# Designing a minibinder against a Mucilaginibacter LTXXQ motif family protein

The target was an LTXXQ motif family protein from Mucilaginibacter.

Target sequence: MKTRIFTLFASCFTLVFMLNTSLVFSQDIAATMKSRTPEEKAQGLTMIMKSKLNLDSAQTTKVQAINLKYAIKTDPIMKGDGGKFAKFKQLKEIQKDKNADLKAVFTADQYQQYQTLQEEMKEKIKENMKEHKQS

Starting binder sequence: SKEEVKIILEYIANIIMKNIDKDADEVDRIVSPLMDIAISIAGRGSLIEIVLKELKEAKSDEERFTALAALAFLSPDDDDNYEGVAILLDDDN

All structures and binding outcomes described here are predictions, with no laboratory measurements behind them.

## 1. L68T, N81L and L89A

In the starting binder, Leu68 rested against the target's Phe88, Leu89 touched target Phe88 and Lys92, and Asn81 had no stable partner. Computed binding went up with these mutations, and the variant became the parent sequence. The smaller Thr68 and Ala89 kept the old contacts, while Leu81 reached target Met129 and His132. This added hydrophobic contact may explain the gain, although no mutation was tested alone.

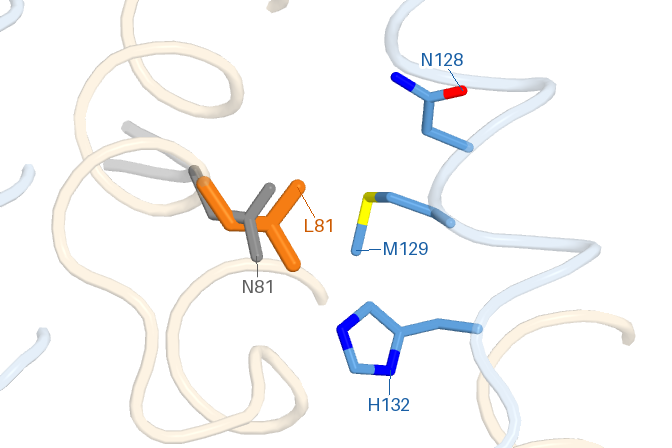
N81L beside target Asn128, Met129 and His132, with the old side chain gray, the new one orange and target residues blue. Dashes in these pictures mark polar contacts in a single prediction; the text goes by what most predictions agree on, which may be fewer bonds.

## 2. I48Y, P76A and V85I

The binder's Ile48 touched target Met129, Val85 lay against target Phe88 and Met129, and Pro76 grazed target His132 and Gln134. The variant ranked lower than its parent. Tyr48 and Ile85 kept the same partners, and Ala76 brushed target Lys84. Extra bulk around Met129 may have fitted poorly, but the contacts showed no clear cause.

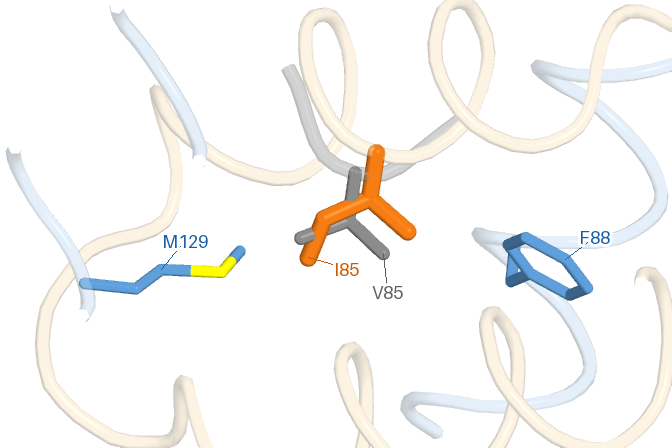
V85I with target Phe88 and Met129.

## 3. A72V and I87F

Ala72, in binder helix 4, faced target Phe88, while Ile87 in helix 5 met target Lys122 and Ile125. Enlarging both was predicted to weaken binding. Val72 added target Lys84, and Phe87 traded Ile125 for target Gln95, Gln118 and Met121. Binder Val85 lost Phe88, suggesting that the larger side chains disturbed the neighboring fit.

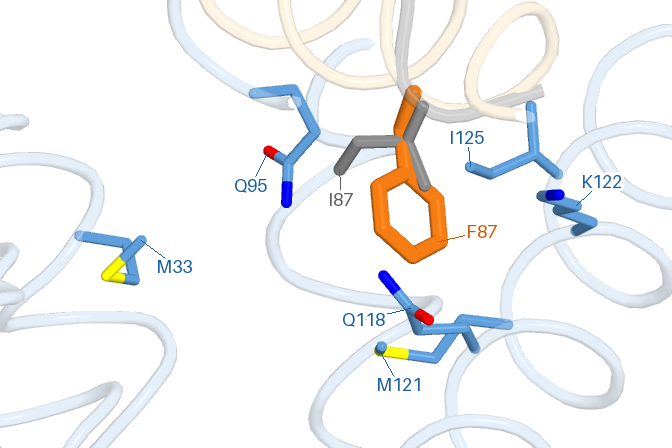
I87F among target Met33, Gln95, Gln118, Met121, Lys122 and Ile125.

## 4. F65E, A69V and A72Y

All these positions in binder helix 4 touched target Phe88; Phe65 and Ala69 also met target Phe85, and Phe65 reached target Lys92. Computed binding fell sharply. Glu65 formed a salt bridge with Lys92 but lost Phe85, Val69 kept its partners, and Tyr72 added target Lys84. The new charge pair probably could not offset losing an aromatic ring and crowding the helix face.

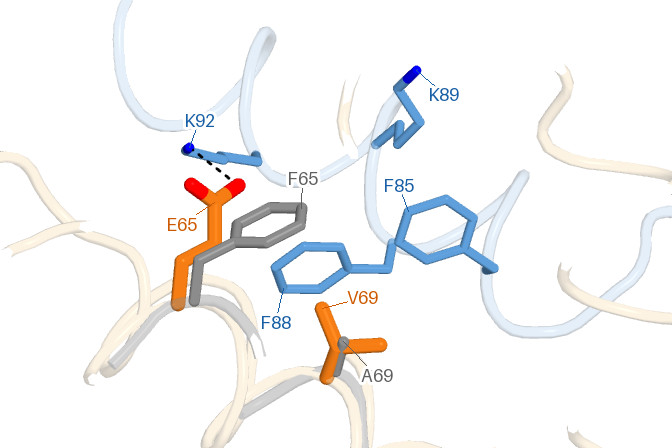
F65E and A69V near target Phe85, Phe88, Lys89 and Lys92.

## 5. I48W and D92N

Binder Ile48 sat against target Met129, and Asp92 in the terminal loop hydrogen-bonded to target Tyr111 and Gln115. This variant was predicted to bind worse. Trp48 added target Ile125, but binder Leu71 and Val85 lost Met129, perhaps displaced by the large indole ring. Asn92 retained only a faint contact with Gln115.

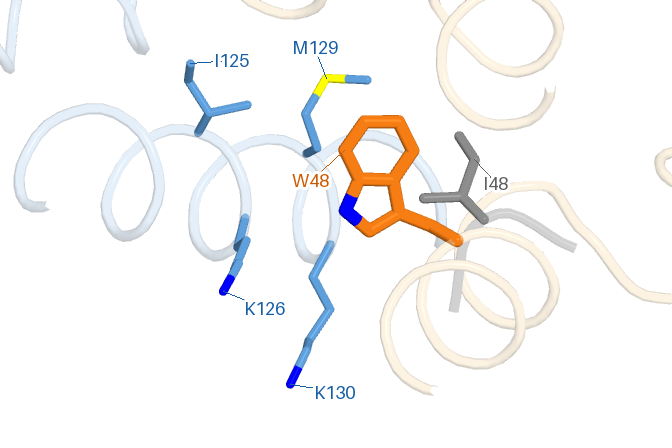
I48W with target Ile125, Lys126, Met129 and Lys130.

## 6. D80S and D90E

The binder's Asp80 touched target Met33. Its Asp90 lay against target Gln95 and hydrogen-bonded to target Asn99 and, through a backbone bond, Lys122. Computed binding went down. Ser80 made only glancing contacts, and Glu90 lost the Lys122 bond. Since glutamate preserves the charge, any penalty at position 90 probably came from its extra length.

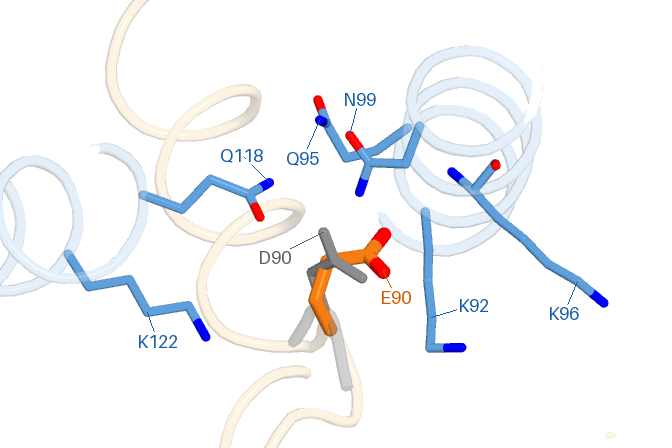
D90E near target Lys92, Gln95, Lys96, Asn99, Gln118 and Lys122.

## 7. V85W and A89M

In binder helix 5, Val85 and Ala89 both touched target Phe88, with Val85 also meeting target Met129 and Ala89 target Lys92. The variant ranked far lower. The binder shifted position, and neither new residue held a stable contact. This closely fitted face seemed to lack room for the two larger side chains together.

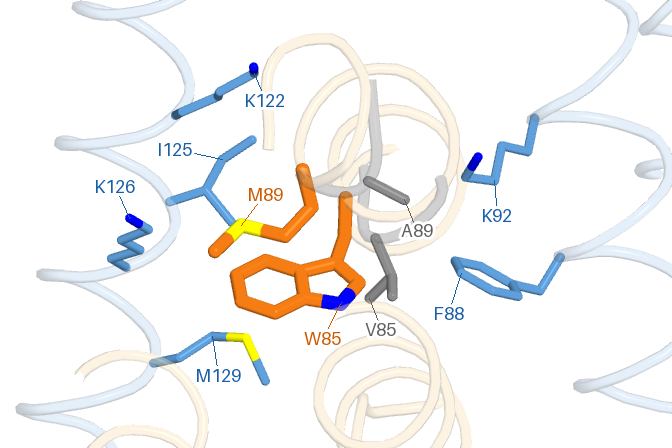
V85W and A89M with target Phe88, Lys92, Lys122, Ile125, Lys126 and Met129.

## 8. I20G and P76A

Ile20, in binder helix 1, made a backbone hydrogen bond to target Lys89, and Pro76 skimmed target His132 and Gln134. The pair was predicted to strengthen binding, and this variant became the parent sequence. Gly20 kept the bond, which needs no side chain, while Ala76 settled against target Lys84. Binder Tyr82 and Ile87 gained contact with target Phe88 and Met121, so the binder may have seated more closely. P76A had also appeared in the lower-ranked variant 2, leaving its own contribution uncertain.

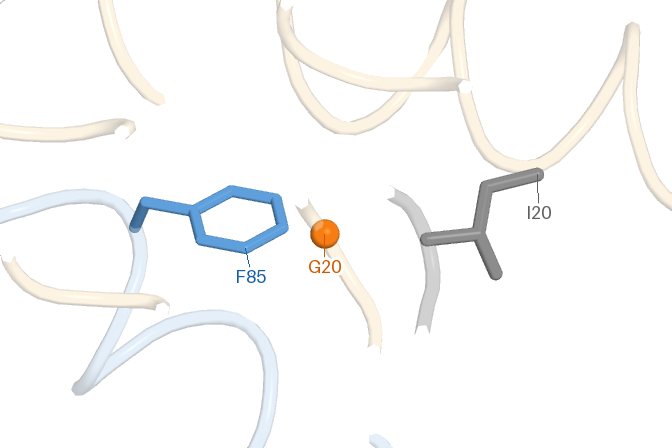
I20G beside target Phe85.

## 9. D78S and G84E

Binder Asp78 and Gly84 lay only lightly against target His132 and Ile125, respectively. The variant ranked below its parent. Glu84 pressed against Ile125 and Ser78 had no stable partner, while binder Tyr82 lost its hydrogen bonds to the target backbone. Placing a carboxylate beside a hydrophobic side chain may have been costly.

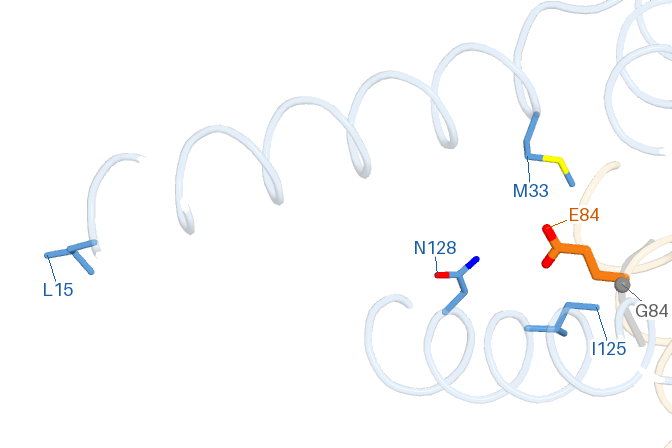
G84E with target Leu15, Met33, Ile125 and Asn128.

## 10. S32Y and D90Q

Ser32, in binder helix 2, grazed target Lys84, while Asp90 touched target Gln95 and hydrogen-bonded to target Asn99, Gln118 and Lys122. Predicted binding weakened. Tyr32 bonded to the Lys84 backbone, but Gln90 switched its bonds to the backbone of target Lys92 and Lys96, and binder Asp92 lost its bonds to target Tyr111 and Gln115. As in variant 6, a longer residue at 90 seemed to upset the loop's polar network.

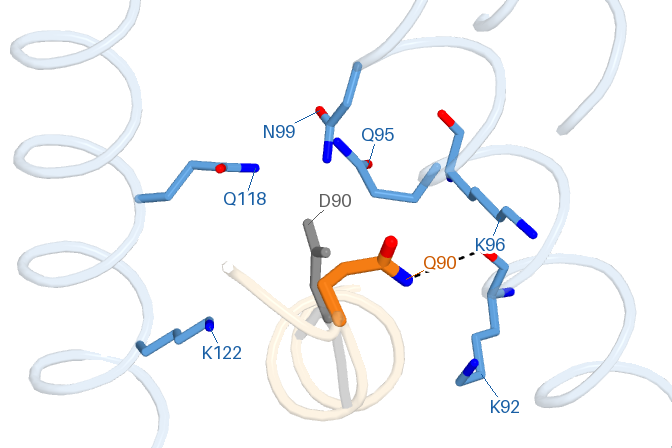
D90Q among target Lys92, Gln95, Lys96, Asn99, Gln118 and Lys122.

## 11. F65Y and A86K

Binder Phe65 lay across target Phe85, Phe88 and Lys92, and Ala86 faced target Leu91. The variant was predicted to bind much worse. Tyr65 kept the same partners, whereas Lys86 left Leu91 for target Gln95 and binder Tyr82 lost Phe88. A long, charged side chain probably suited this small hydrophobic site poorly, though the added hydroxyl at 65 could also have contributed.

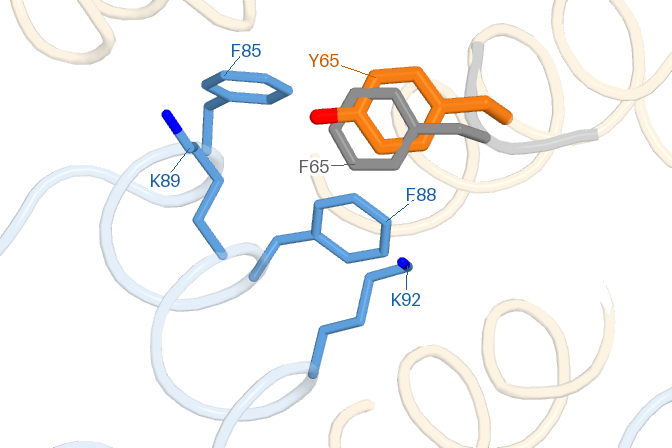
F65Y beside target Phe85, Phe88, Lys89 and Lys92.

## 12. I48F, F65L and A86E

In the parent sequence, Ile48 touched target Met129, Phe65 covered target Phe85, Phe88 and Lys92, and Ala86 met target Leu91. Computed binding dropped steeply. The variant could not be placed reliably on the target, so no new contacts could be read. Altering several hydrophobic contacts at once, including putting a charge beside Leu91, may have been too disruptive.

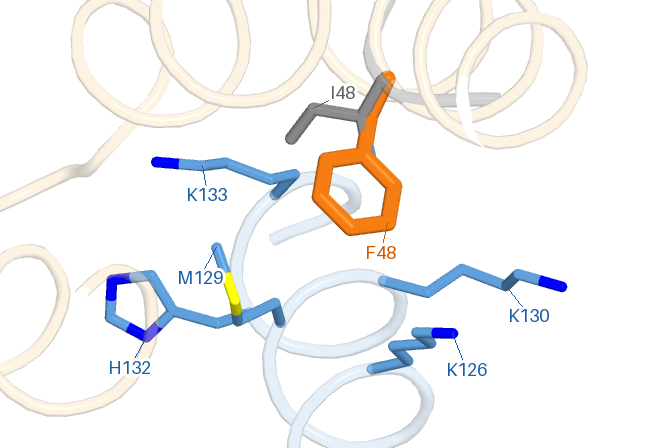
I48F with target Lys126, Met129, Lys130, His132 and Lys133.

## 13. Y82F and D92N

Binder Tyr82 nestled among target Met78, Lys84, Lys87, Phe88 and Leu91, hydrogen-bonding to the backbone of Lys84 and Phe88. Asp92 bonded to target Tyr111 and Gln115. Computed binding rose substantially, making this variant the parent sequence. Phe82 kept the ring's contacts without the hydroxyl, which may have been costly to bury. Asn92 remained bonded to Tyr111 and Gln115 and added target Asn99 and Gln118 as partners. It had made few contacts in variant 5, so its role apparently depended on context, and neither mutation could take sole credit.

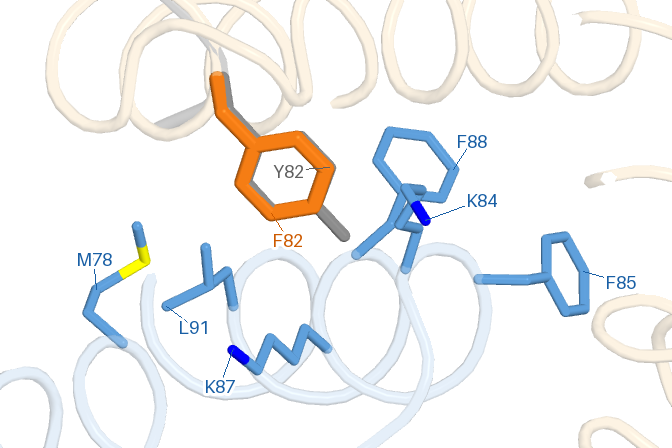
Y82F among target Met78, Lys84, Phe85, Lys87, Phe88 and Leu91.

## 14. F65L and A86N

Binder Phe65 spanned target Phe85, Phe88 and Lys92, while Ala86 rested on target Leu91. These mutations were predicted to weaken binding. Leu65 no longer reached Phe85, and Asn86 hydrogen-bonded to the backbone of Leu91 and Lys92. The new bonds apparently did not repay reduced aromatic contact and added polarity beside a leucine.

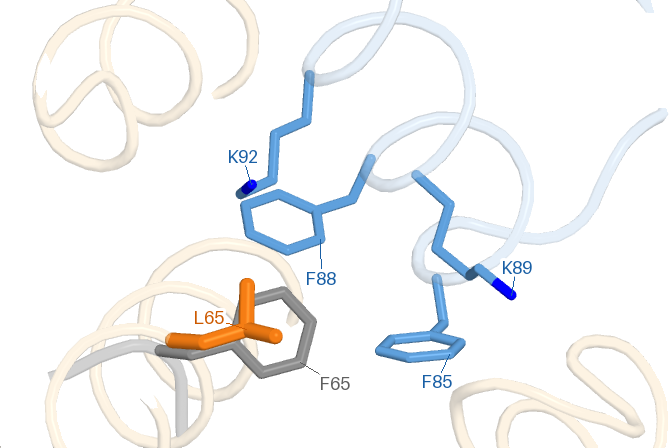
F65L near target Phe85, Phe88, Lys89 and Lys92.

## 15. L55A and L71E

Leu55, in binder helix 3, only brushed target Lys126, and Leu71 in helix 4 lay against target Met129. The variant ranked much lower. Ala55 had no stable contact; Glu71 stayed beside Met129, but binder Ser75 and Val85 lost it. A charge in this hydrophobic cluster was a likely cause, although shortening Leu55 may also have loosened the binder's fold.

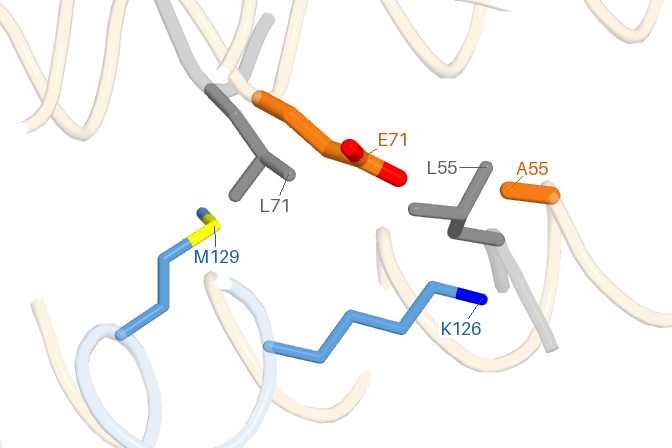
L71E and L55A with target Lys126 and Met129.

## 16. L71V, F73Y and E83L

Binder Leu71 touched target Met129, and Phe73 met target Lys84 and Phe85. Glu83 formed a salt bridge with target Lys41 while lying against target Thr74 and Met78. Predicted binding suffered a large drop. Val71 and Tyr73 kept their partners, whereas Leu83 touched Met78 and target Leu91 but could not form the bridge. Losing that charge pair was the most visible explanation, though the other mutations may have shared the cost.

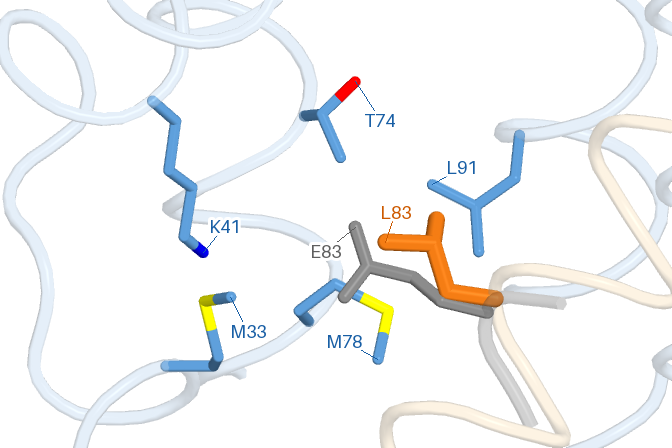
E83L among target Met33, Lys41, Thr74, Met78 and Leu91.

## 17. F65Y and F82D

Both binder rings touched target Phe88, with Phe65 also meeting target Phe85 and Lys92, and Phe82 target Met78, Lys84, Lys87 and Leu91. The variant was predicted to bind worse. Tyr65 again preserved its contacts, but Asp82 merely grazed Leu91. Despite the nearby lysines, this pocket appeared to favor a ring over a short acid.

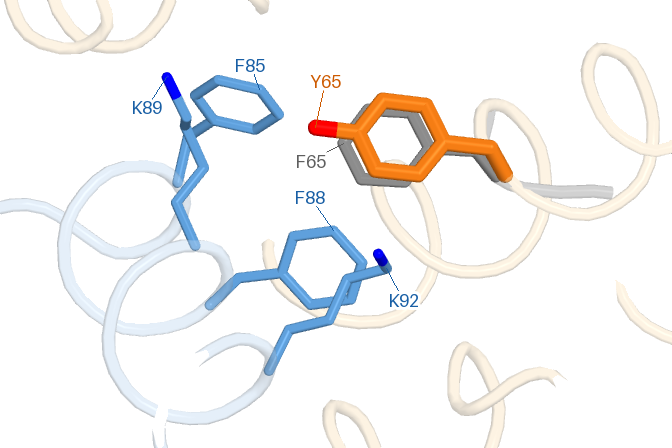
F65Y with target Phe85, Phe88, Lys89 and Lys92.

## 18. I48F and F82I

Binder Ile48 touched target Met129 and His132, and Phe82 occupied the pocket lined by target Met78, Lys84, Lys87, Phe88 and Leu91. Computed binding went down markedly. Phe48 kept only Met129, which binder Leu71 and Ser75 lost, and Ile82 reached only the lysines. Isoleucine probably underfilled the pocket, while the ring at 48 may have crowded its neighbors.

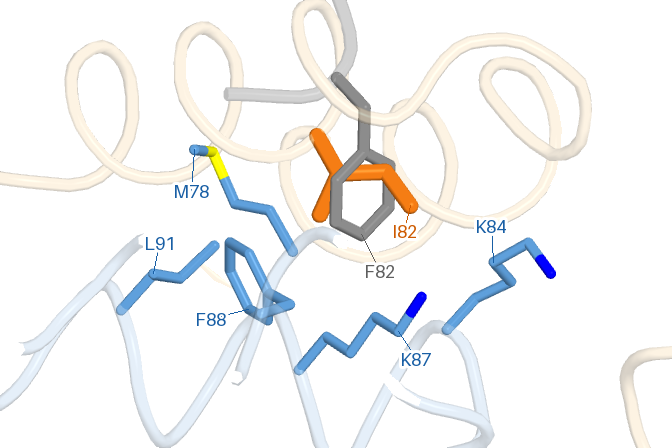
F82I among target Met78, Lys84, Lys87, Phe88 and Leu91.

## The final design and what the target favors

Variant 13 was the best overall, ranking far above the start with a confidently predicted interface. It carried I20G, L68T, P76A, N81L, Y82F, L89A and D92N.

Final binder sequence: SKEEVKIILEYIANIIMKNGDKDADEVDRIVSPLMDIAISIAGRGSLIEIVLKELKEAKSDEERFTATAALAFLSADDDDLFEGVAILADDNN

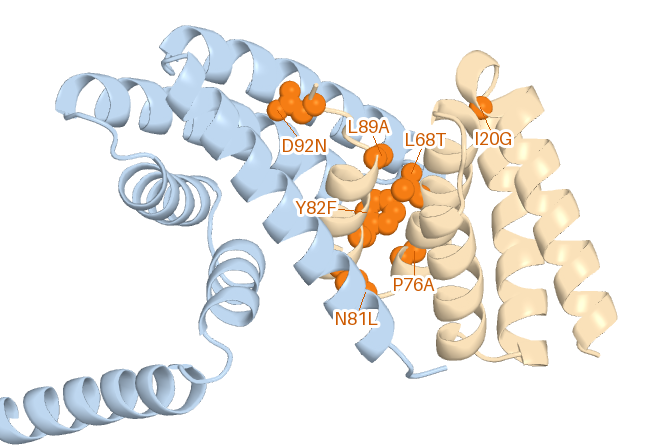
The final complex, with the target pale blue, the binder pale orange and side chains that differ from the start as orange spheres.

Because mutations came in groups, the preferences at individual positions remain inferences. The predictions favored covering target Phe85 and Phe88 with binder Phe65 and Phe73, supported by small residues at 68, 69, 72 and 89. They also favored phenylalanine at 82, in the pocket beside target Met78 and Leu91, and alanine at 86. Around target Met129, they preferred medium-sized aliphatic side chains: binder Ile48, Leu71, Leu81 and Val85.

Polar contacts completed the modelled interface. Binder Asp28 bonded to the backbone of target Lys84, Phe85 and Ala86, and Glu83 paired with target Lys41. The short Asp90 and Asn92 engaged target Asn99, Tyr111 and Gln118.

The predictions argued against aromatic rings at binder position 48, extra bulk at 72 or 85, charges at 71, 82 or 86, longer residues at 90, and replacing Phe65 or Glu83.